Substitutions in a 72-Residue Minibinder Against a DUF1653 Domain-Containing Protein

The target is a bacterial DUF1653 domain-containing protein.

Target sequence: MSDDNTASTADGESFGVEPGTYRHFKGARYEVIGVGRHSETEEPYVFYQTTTTPPTSWVRPLVMFVEPVSRDGYEGPRFARVEDAAD
Starting binder sequence: MKFYFVEKTLTLKEIKEYLKDGEEVFVDVDPEEGTYKMLSKSLDGTYSYEEILKKLEKDKKYKVLILYFENN

The two are predicted to dock like this:
Amino acid sequence: MSDDNTASTADGESFGVEPGTYRHFKGARYEVIGVGRHSETEEPYVFYQTTTTPPTSWVRPLVMFVEPVSRDGYEGPRFARVEDAAD
Amino acid sequence: MKFYFVEKTLTLKEIKEYLKDGEEVFVDVDPEEGTYKMLSKSLDGTYSYEEILKKLEKDKKYKVLILYFENN
């Protein structure tokens, strides 16, 4: 099918998660710093932080970062990339 | 910048030793979410997550991830 226009650049090991600003489905904003791997299992983890001052930094498995959510009438990504001026 | 995570199971005392050595330690604060929260390295108290450390039990072991940067 040719409806899939999301020909992403494959220049990184990001697994579809690029650095930048993301919005959690409940509204909070986070900056993704990057994706790193567990040294033994090679499982990818997303390193991200809040935009507050001071920031709070978090790490979670990439699968849980990208998983869809079905809660409170919302169905969609748990984190959605914000097209921001970070360009 | 490339980085990776090393998983360890540490007591509170061991976590404090890693923090004193300047390591970037994330502790498993929400087992249901699989989410790790970075412990503060600031000594001025403004960026400290001492509330988390105070909630950790003295003799219990915690799963942590330690962030290391690759030099290629």

The complexes described here are predicted structures, and every verdict on binding is computed from them; nothing has been measured.

Candidate 1 carries M1R and E7K, and the pair is predicted to be harmful. Binder position 1, in the leading loop, has no steady contact with the target before or after. Position 7 lies on the binder's first strand, where E7 hydrogen-bonds to target H38 and rests against it. K7 still lies against H38 but loses the hydrogen bond. A likely reason is charge: a negative side chain suits a histidine better than a positive one. The working design keeps E7 and M1.

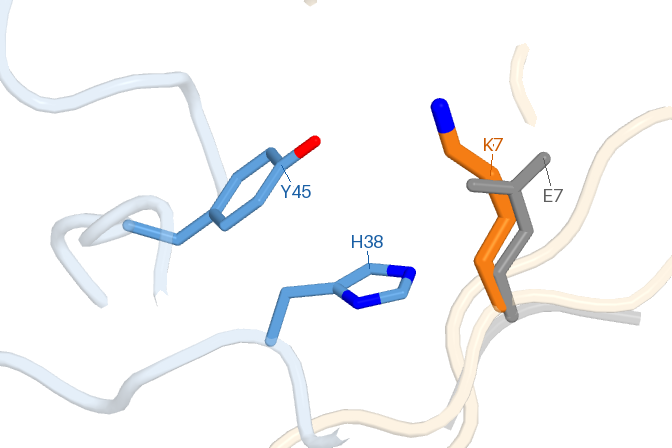
Binder substitution E7K, with the old side chain in gray, the new one in orange, and target residues H38 and Y45 in blue. These views use one predicted model apiece and draw its polar contacts as dashes; the description keeps to bonds found in a majority of the models.

Candidate 2 goes back to the working design and makes two neighboring substitutions on the first strand, F3Y and Y4V. Together they are predicted to be harmless, with no real gain or loss. F3 lies against target G34, V35, G36 and F47. Y3 keeps only F47 from that group, but its backbone now pairs with that of R37. V4 covers S39 as Y4 did, while F5 loses one backbone hydrogen bond to S39. Tyrosine remains aromatic, which may be why the contact with F47 survives. The working design is unchanged.

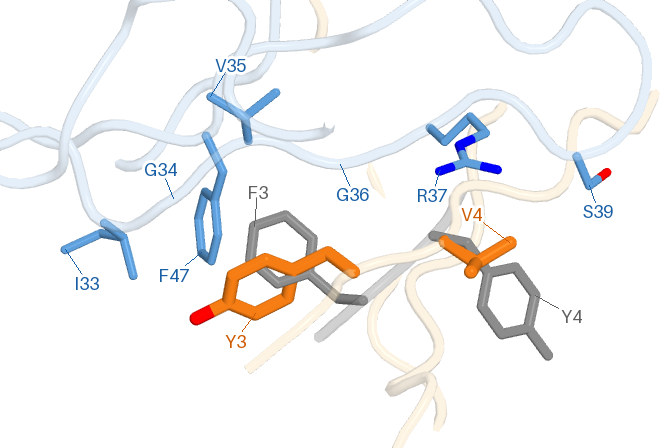
Binder substitutions F3Y and Y4V beside target residues I33, G34, V35, G36, R37, S39 and F47.

Candidate 3 combines E7F, K37F and L65M, and is predicted to be severely harmful. In the working design, E7 hydrogen-bonds to target H38, K37 on the third strand lies along T56 and W58, and L65 on the fourth strand covers Y45. With all three replaced, the model no longer places the binder reliably, so there are no new contacts to interpret. E7F does remove a charge that had a partner in H38, but the blame cannot be divided among the three. None is carried forward.

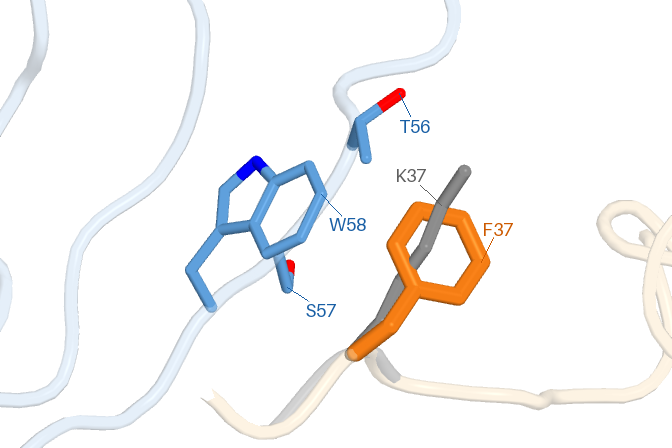
Binder substitution K37F beside target residues T56, S57 and W58.

Candidate 4 tests F5M, E32I and Y36R, a set predicted to be harmful. M5 keeps the first strand's backbone hydrogen bonds to target R37 and S39 and still touches Y45 and V59, but it loses G36. Position 32, in a loop, has no steady contact either way. On the third strand, Y36 pairs backbone to backbone with V59; R36 loses that pairing and only grazes Y45 and P61. F69 gains contact with F47, while F3 loses G34. The lost pairing at position 36 is a plausible cause, though the set does not isolate it. The working design stands.

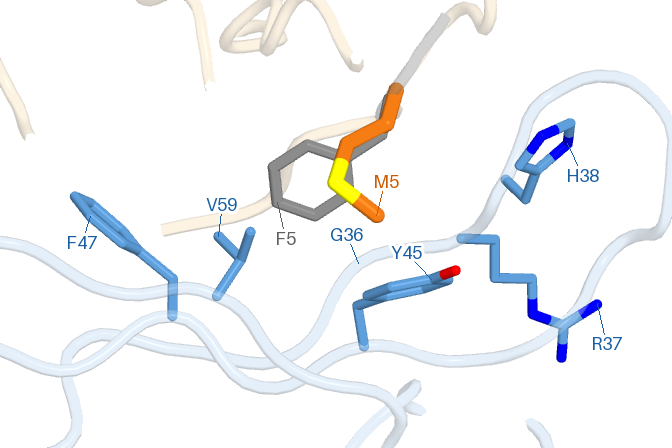
Binder substitution F5M beside target residues G36, R37, H38, Y45, F47 and V59.

Candidate 5 returns to position 5 with F5L, alongside V6A and V29L. This trio is predicted to be harmless, ranking level with the working design. L5 keeps the backbone hydrogen bonds to target R37 and S39 and its contact with Y45, but gives up G36 and V59. A6 makes the same light contact with S39 as V6, and position 29 has no steady contact before or after. Y36 gains contact with Y45. Leucine is still nonpolar, which probably helps it stay against Y45. With no gain, F5, V6 and V29 remain.

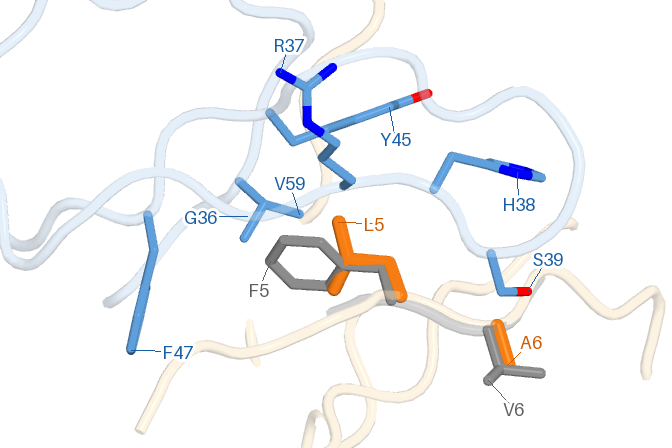
Binder substitutions F5L and V6A beside target residues G36, R37, H38, S39, Y45, F47 and V59.

Candidate 6 places two polar side chains on the first strand, Y4R and V6N, and is predicted to be harmful. On paper the gains look attractive: R4 forms a salt bridge with target E42, N6 hydrogen-bonds to S39, M1 reaches I33 and F47, and the backbone of F3 pairs with R37. The costs fall on the neighboring phenylalanines, as F3 loses G34 and F5 loses G36 and V59. It may be that new polar contacts do not repay lost nonpolar ones. Neither substitution is kept.

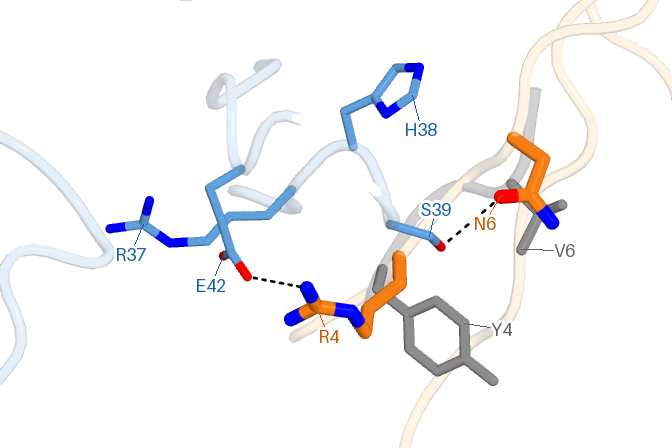
Binder substitutions Y4R and V6N beside target residues R37, H38, S39 and E42.

Candidate 7 pairs F3M with Y4E, and the change is predicted to be harmless. M3 still covers target G34, V35 and F47, losing only G36, and its backbone now pairs with R37. E4 lies against S39, just as Y4 does. Methionine is nonpolar like phenylalanine, a reasonable explanation for how much of the contact at position 3 is preserved. Since the candidate only matches the working design, F3 and Y4 stay.

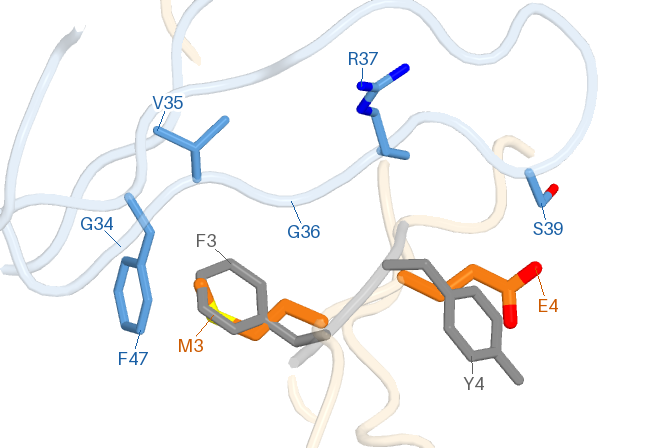
Binder substitutions F3M and Y4E beside target residues G34, V35, G36, R37, S39 and F47.

Candidate 8 brings together Y4I, K37R and L65E, and is predicted to be severely harmful. The working design has Y4 against target S39, K37 against T56 and W58, and L65 against Y45. The model of the changed complex is too uncertain to say what replaces those contacts. L65E puts a charge where a nonpolar side chain had met an aromatic ring, which makes it a natural suspect, but the other two substitutions cannot be cleared. The working design is untouched.

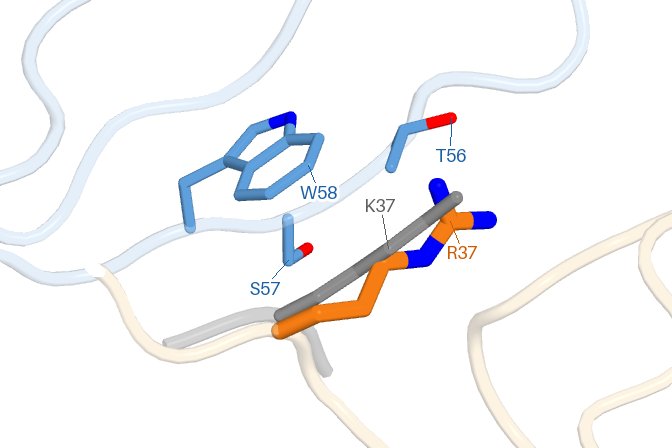
Binder substitution K37R beside target residues T56, S57 and W58.

Candidate 9 makes two substitutions on the binder, F5Q and G34A, with a predicted effect that is strongly harmful. F5 sits mid-strand, covering target G36, Y45 and V59 while its backbone bonds to R37 and S39. The binder's own G34, in a loop, lightly touches V59, R60, P61 and M64. No dependable placement emerges for the changed binder. Glutamine is polar and not aromatic, so it is probably a poor stand-in for F5 in these nonpolar surroundings, although G34A may contribute. Both original residues remain.

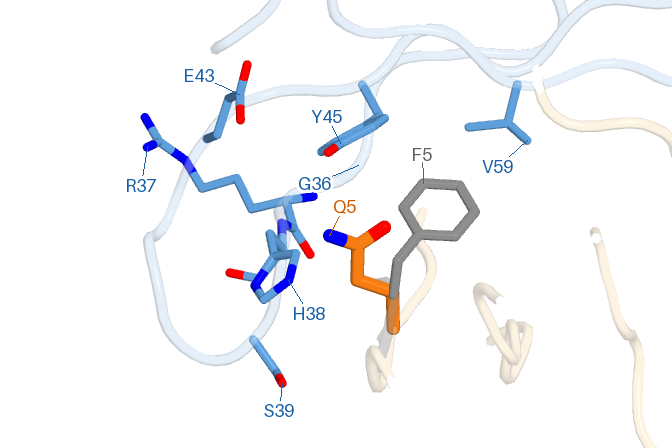
Binder substitution F5Q, laid onto the earlier design's pose, beside target residues G36, R37, H38, S39, E43, Y45 and V59.

Candidate 10 keeps the binder's G34 and joins F5Q to F3S. Again the prediction is of severe harm. The two phenylalanines together cover target G34, V35, G36, Y45, F47 and V59, and both are replaced here by polar side chains. The modelled complex is again unreliable, so the loss cannot be traced contact by contact. The likeliest reading is that this nonpolar patch does not tolerate polar replacements, with the two positions' shares unknown. F3 and F5 stay in the working design.

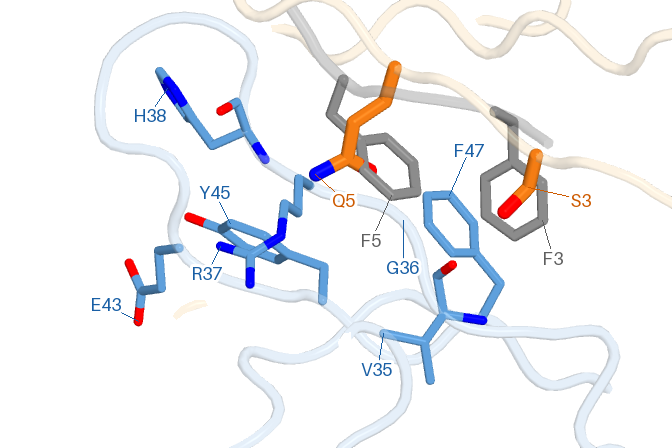
Binder substitutions F5Q and F3S beside target residues V35, G36, R37, H38, E43, Y45 and F47.

Candidate 11 consists of E7Y and F26I, and it too is predicted to be severely harmful. E7 bonds to target H38. F26, on the second strand, is a broad contact point that touches F47, S57, W58 and V59. The changed binder has no trustworthy pose, so its contacts explain nothing directly. Isoleucine is nonpolar but lacks the aromatic ring of F26, and E7Y removes a charge; either loss could matter. The working design keeps both residues.

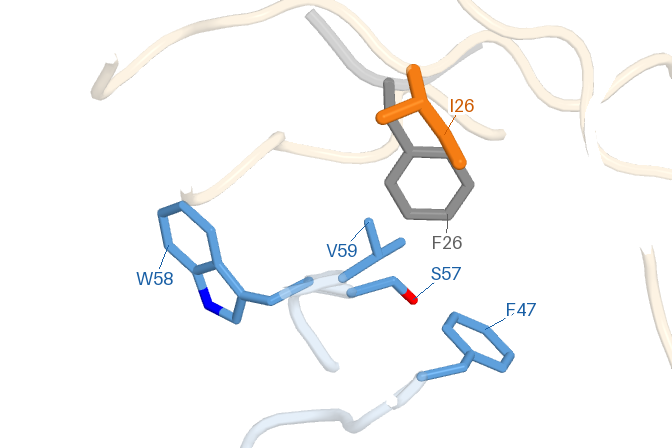
Binder substitution F26I beside target residues F47, S57, W58 and V59.

Candidate 12 substitutes K37V and L67I on the third and fourth strands, and the pair is predicted to be helpful. K37 lies along target T56 and W58; the shorter V37 keeps only W58. I67 holds the same contact with F47 as L67. The contact count therefore does not explain the gain. One inference is that a compact, uncharged side chain is a better neighbor for the tryptophan, but L67I could share the credit. Both substitutions enter the working design, and later candidates build on V37 and I67.

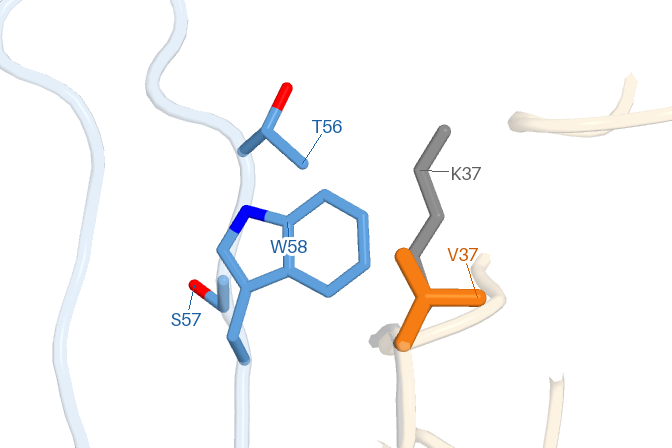
Binder substitution K37V beside target residues T56, S57 and W58.

Candidate 13 alters three strands at once with F3H, Y36I and I67F, and is predicted to be severely harmful. F3 covers target G34, V35, G36 and F47, the backbone of Y36 pairs with V59, and I67 rests on F47. The altered complex cannot be placed with any confidence. Histidine is more polar than phenylalanine and may suit the nonpolar contacts of position 3 poorly, but the other two changes are equally open to blame. The working design keeps F3, Y36 and I67.

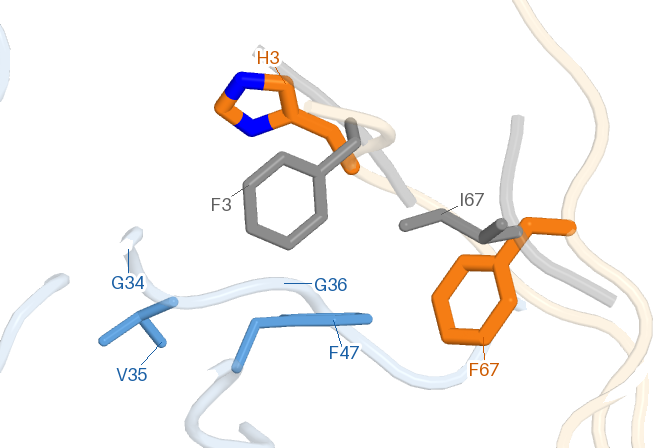
Binder substitutions F3H and I67F beside target residues G34, V35, G36 and F47.

Candidate 14 makes the conservative-looking swaps Y4F and L65V, which together are predicted to be harmful. Y4 now touches target R37 and S39 only lightly, and F4 settles more firmly against S39. At position 65, leucine covers Y45, whereas valine loses that contact and just grazes V59. Valine is smaller than leucine, so it may simply fall short of Y45. That makes L65V the more likely cause, without proving it. Y4 and L65 are retained.

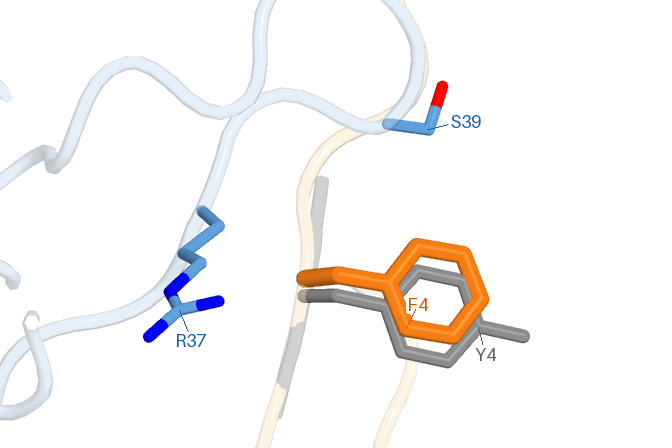
Binder substitution Y4F beside target residues R37 and S39.

Candidate 15 combines F3Y with two loop substitutions, G34Q and T35Y, and is predicted to be harmful. Y3 keeps target G34 and F47 and gains backbone pairing with R37, but loses V35 and G36. The binder's Q34 still grazes R60, P61 and M64, though no longer V59. Y35 lies against W58 and R60, without the hydrogen bond T35 made to R60. Two salt bridges appear, K2 with E13 and E33 with R71, yet they do not rescue the candidate. Bulk in the loop is a possible cause. The working design holds.

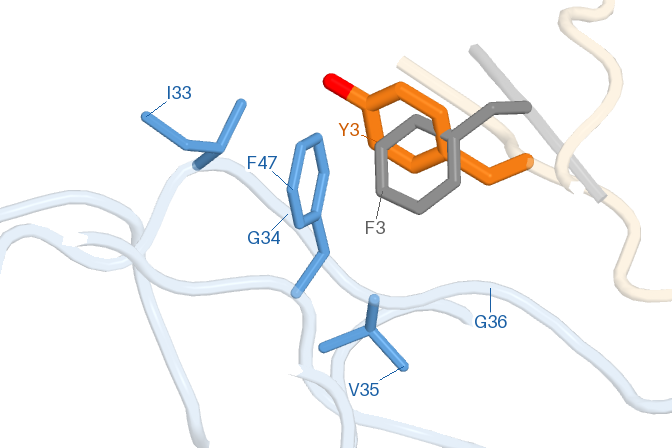
Binder substitution F3Y beside target residues I33, G34, V35, G36 and F47.

Candidate 16 takes up Y4R again, now with Y49L on the second helix, and is predicted to be harmful. R4 makes the same light contacts with target R37 and S39 as Y4, and this time there is no salt bridge. Y49 hydrogen-bonds to T56 and rests against it; L49 has no steady contact at all. Leucine cannot form a side-chain hydrogen bond, which may account for part of the loss, while R4 adds a positive charge near R37. Neither substitution is adopted.

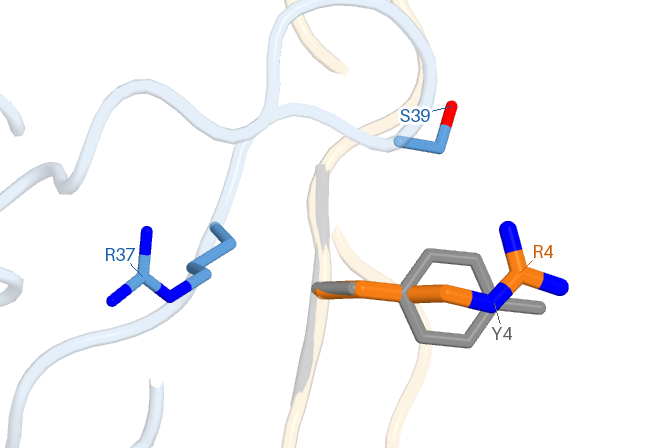
Binder substitution Y4R beside target residues R37 and S39.

Candidate 17 applies T35I, Y49F and L53F, and is predicted to be harmless, level with the working design. I35 stays against target W58 and lies along R60, though the hydrogen bond to R60 is gone. F49 likewise loses its hydrogen bond to T56 but keeps touching that residue and adds W58. Position 53 has no steady contact in either form. Being aromatic, F49 can plausibly offset a lost hydrogen bond with contact to the tryptophan. The working design does not change.

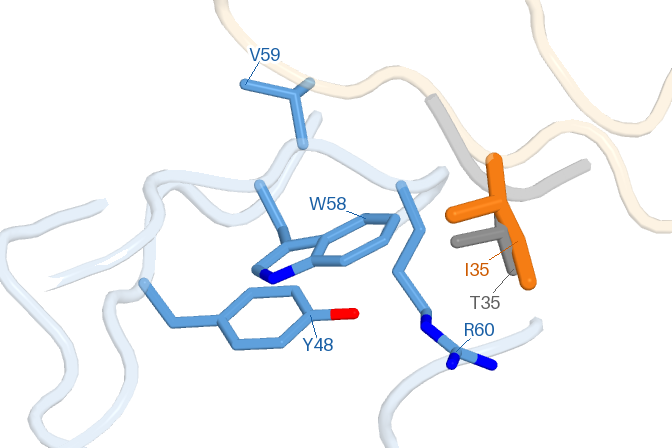
Binder substitution T35I beside target residues Y48, W58, V59 and R60.

Candidate 18 introduces M1Q, T35S and D44N, and the set is predicted to be helpful. Q1 loses a faint contact with target I33. S35 lies against W58 and R60, again without the hydrogen bond T35 made. Position 44 has no steady contact, but its neighbor L43 now meets P54, while Y49 no longer rests against T56. The new nonpolar contact at L43 may help, though the contacts do not show which substitution matters. All three join the working design.

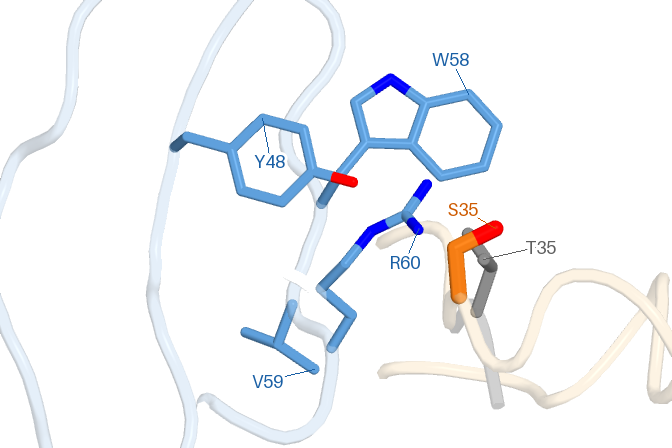
Binder substitution T35S beside target residues Y48, W58, V59 and R60.

The best design overall is therefore the starting binder with M1Q, T35S, K37V, D44N and L67I. It is predicted to be far better than the start, and its modelled interface is confident.

Final binder sequence: QKFYFVEKTLTLKEIKEYLKDGEEVFVDVDPEEGSYVMLSKSLNGTYSYEEILKKLEKDKKYKVLIIYFENN

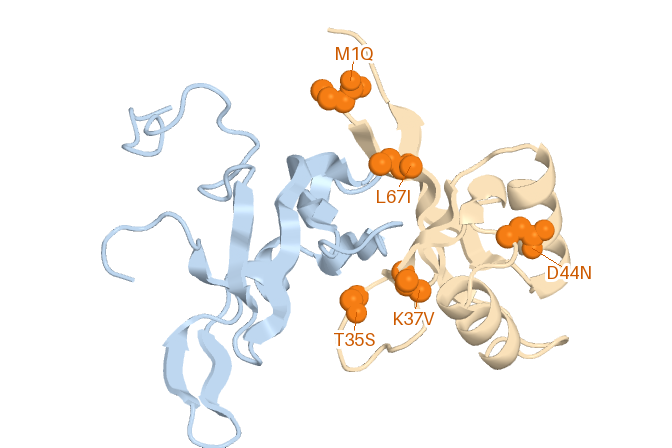
The whole final complex, with the target in pale blue, the binder in pale orange, and the side chains that differ from the start as orange spheres.

What does this target want from a binder? The predictions favor a largely nonpolar face, built on strands whose backbones pair with target R37, S39, S57 and V59. Binder positions 3 and 5 are central. Position 3 meets G34, V35, G36 and F47, and tolerates methionine or tyrosine in some combinations; position 5 meets G36, Y45 and V59, and tolerates leucine in one. Polar replacements at either appear only in severely harmful sets. F26 is best left aromatic, since its one replacement, isoleucine, came in such a set as well.

Around these, position 65 favors leucine against Y45, and position 67 favors isoleucine or leucine against F47. Position 37 favors a small nonpolar side chain beside W58, with valine the only choice that appears in a helpful set. Position 35 favors small serine over tyrosine, with isoleucine neutral in its set.

Charge pays only in particular places. E7 suits H38, and every replacement tried there belongs to a harmful set. In the final model, K2 pairs with E13 and E33 with R71. Arginine at position 4 is best avoided: it is in a harmful set both times, even when it forms a salt bridge. Y36 is also best kept, as is the binder's own G34.

Most of these substitutions were tested together, so these are leanings rather than isolated effects. The broader lesson is that an added contact is not automatically a gain: the predictions favor keeping the nonpolar core intact and making small changes around it.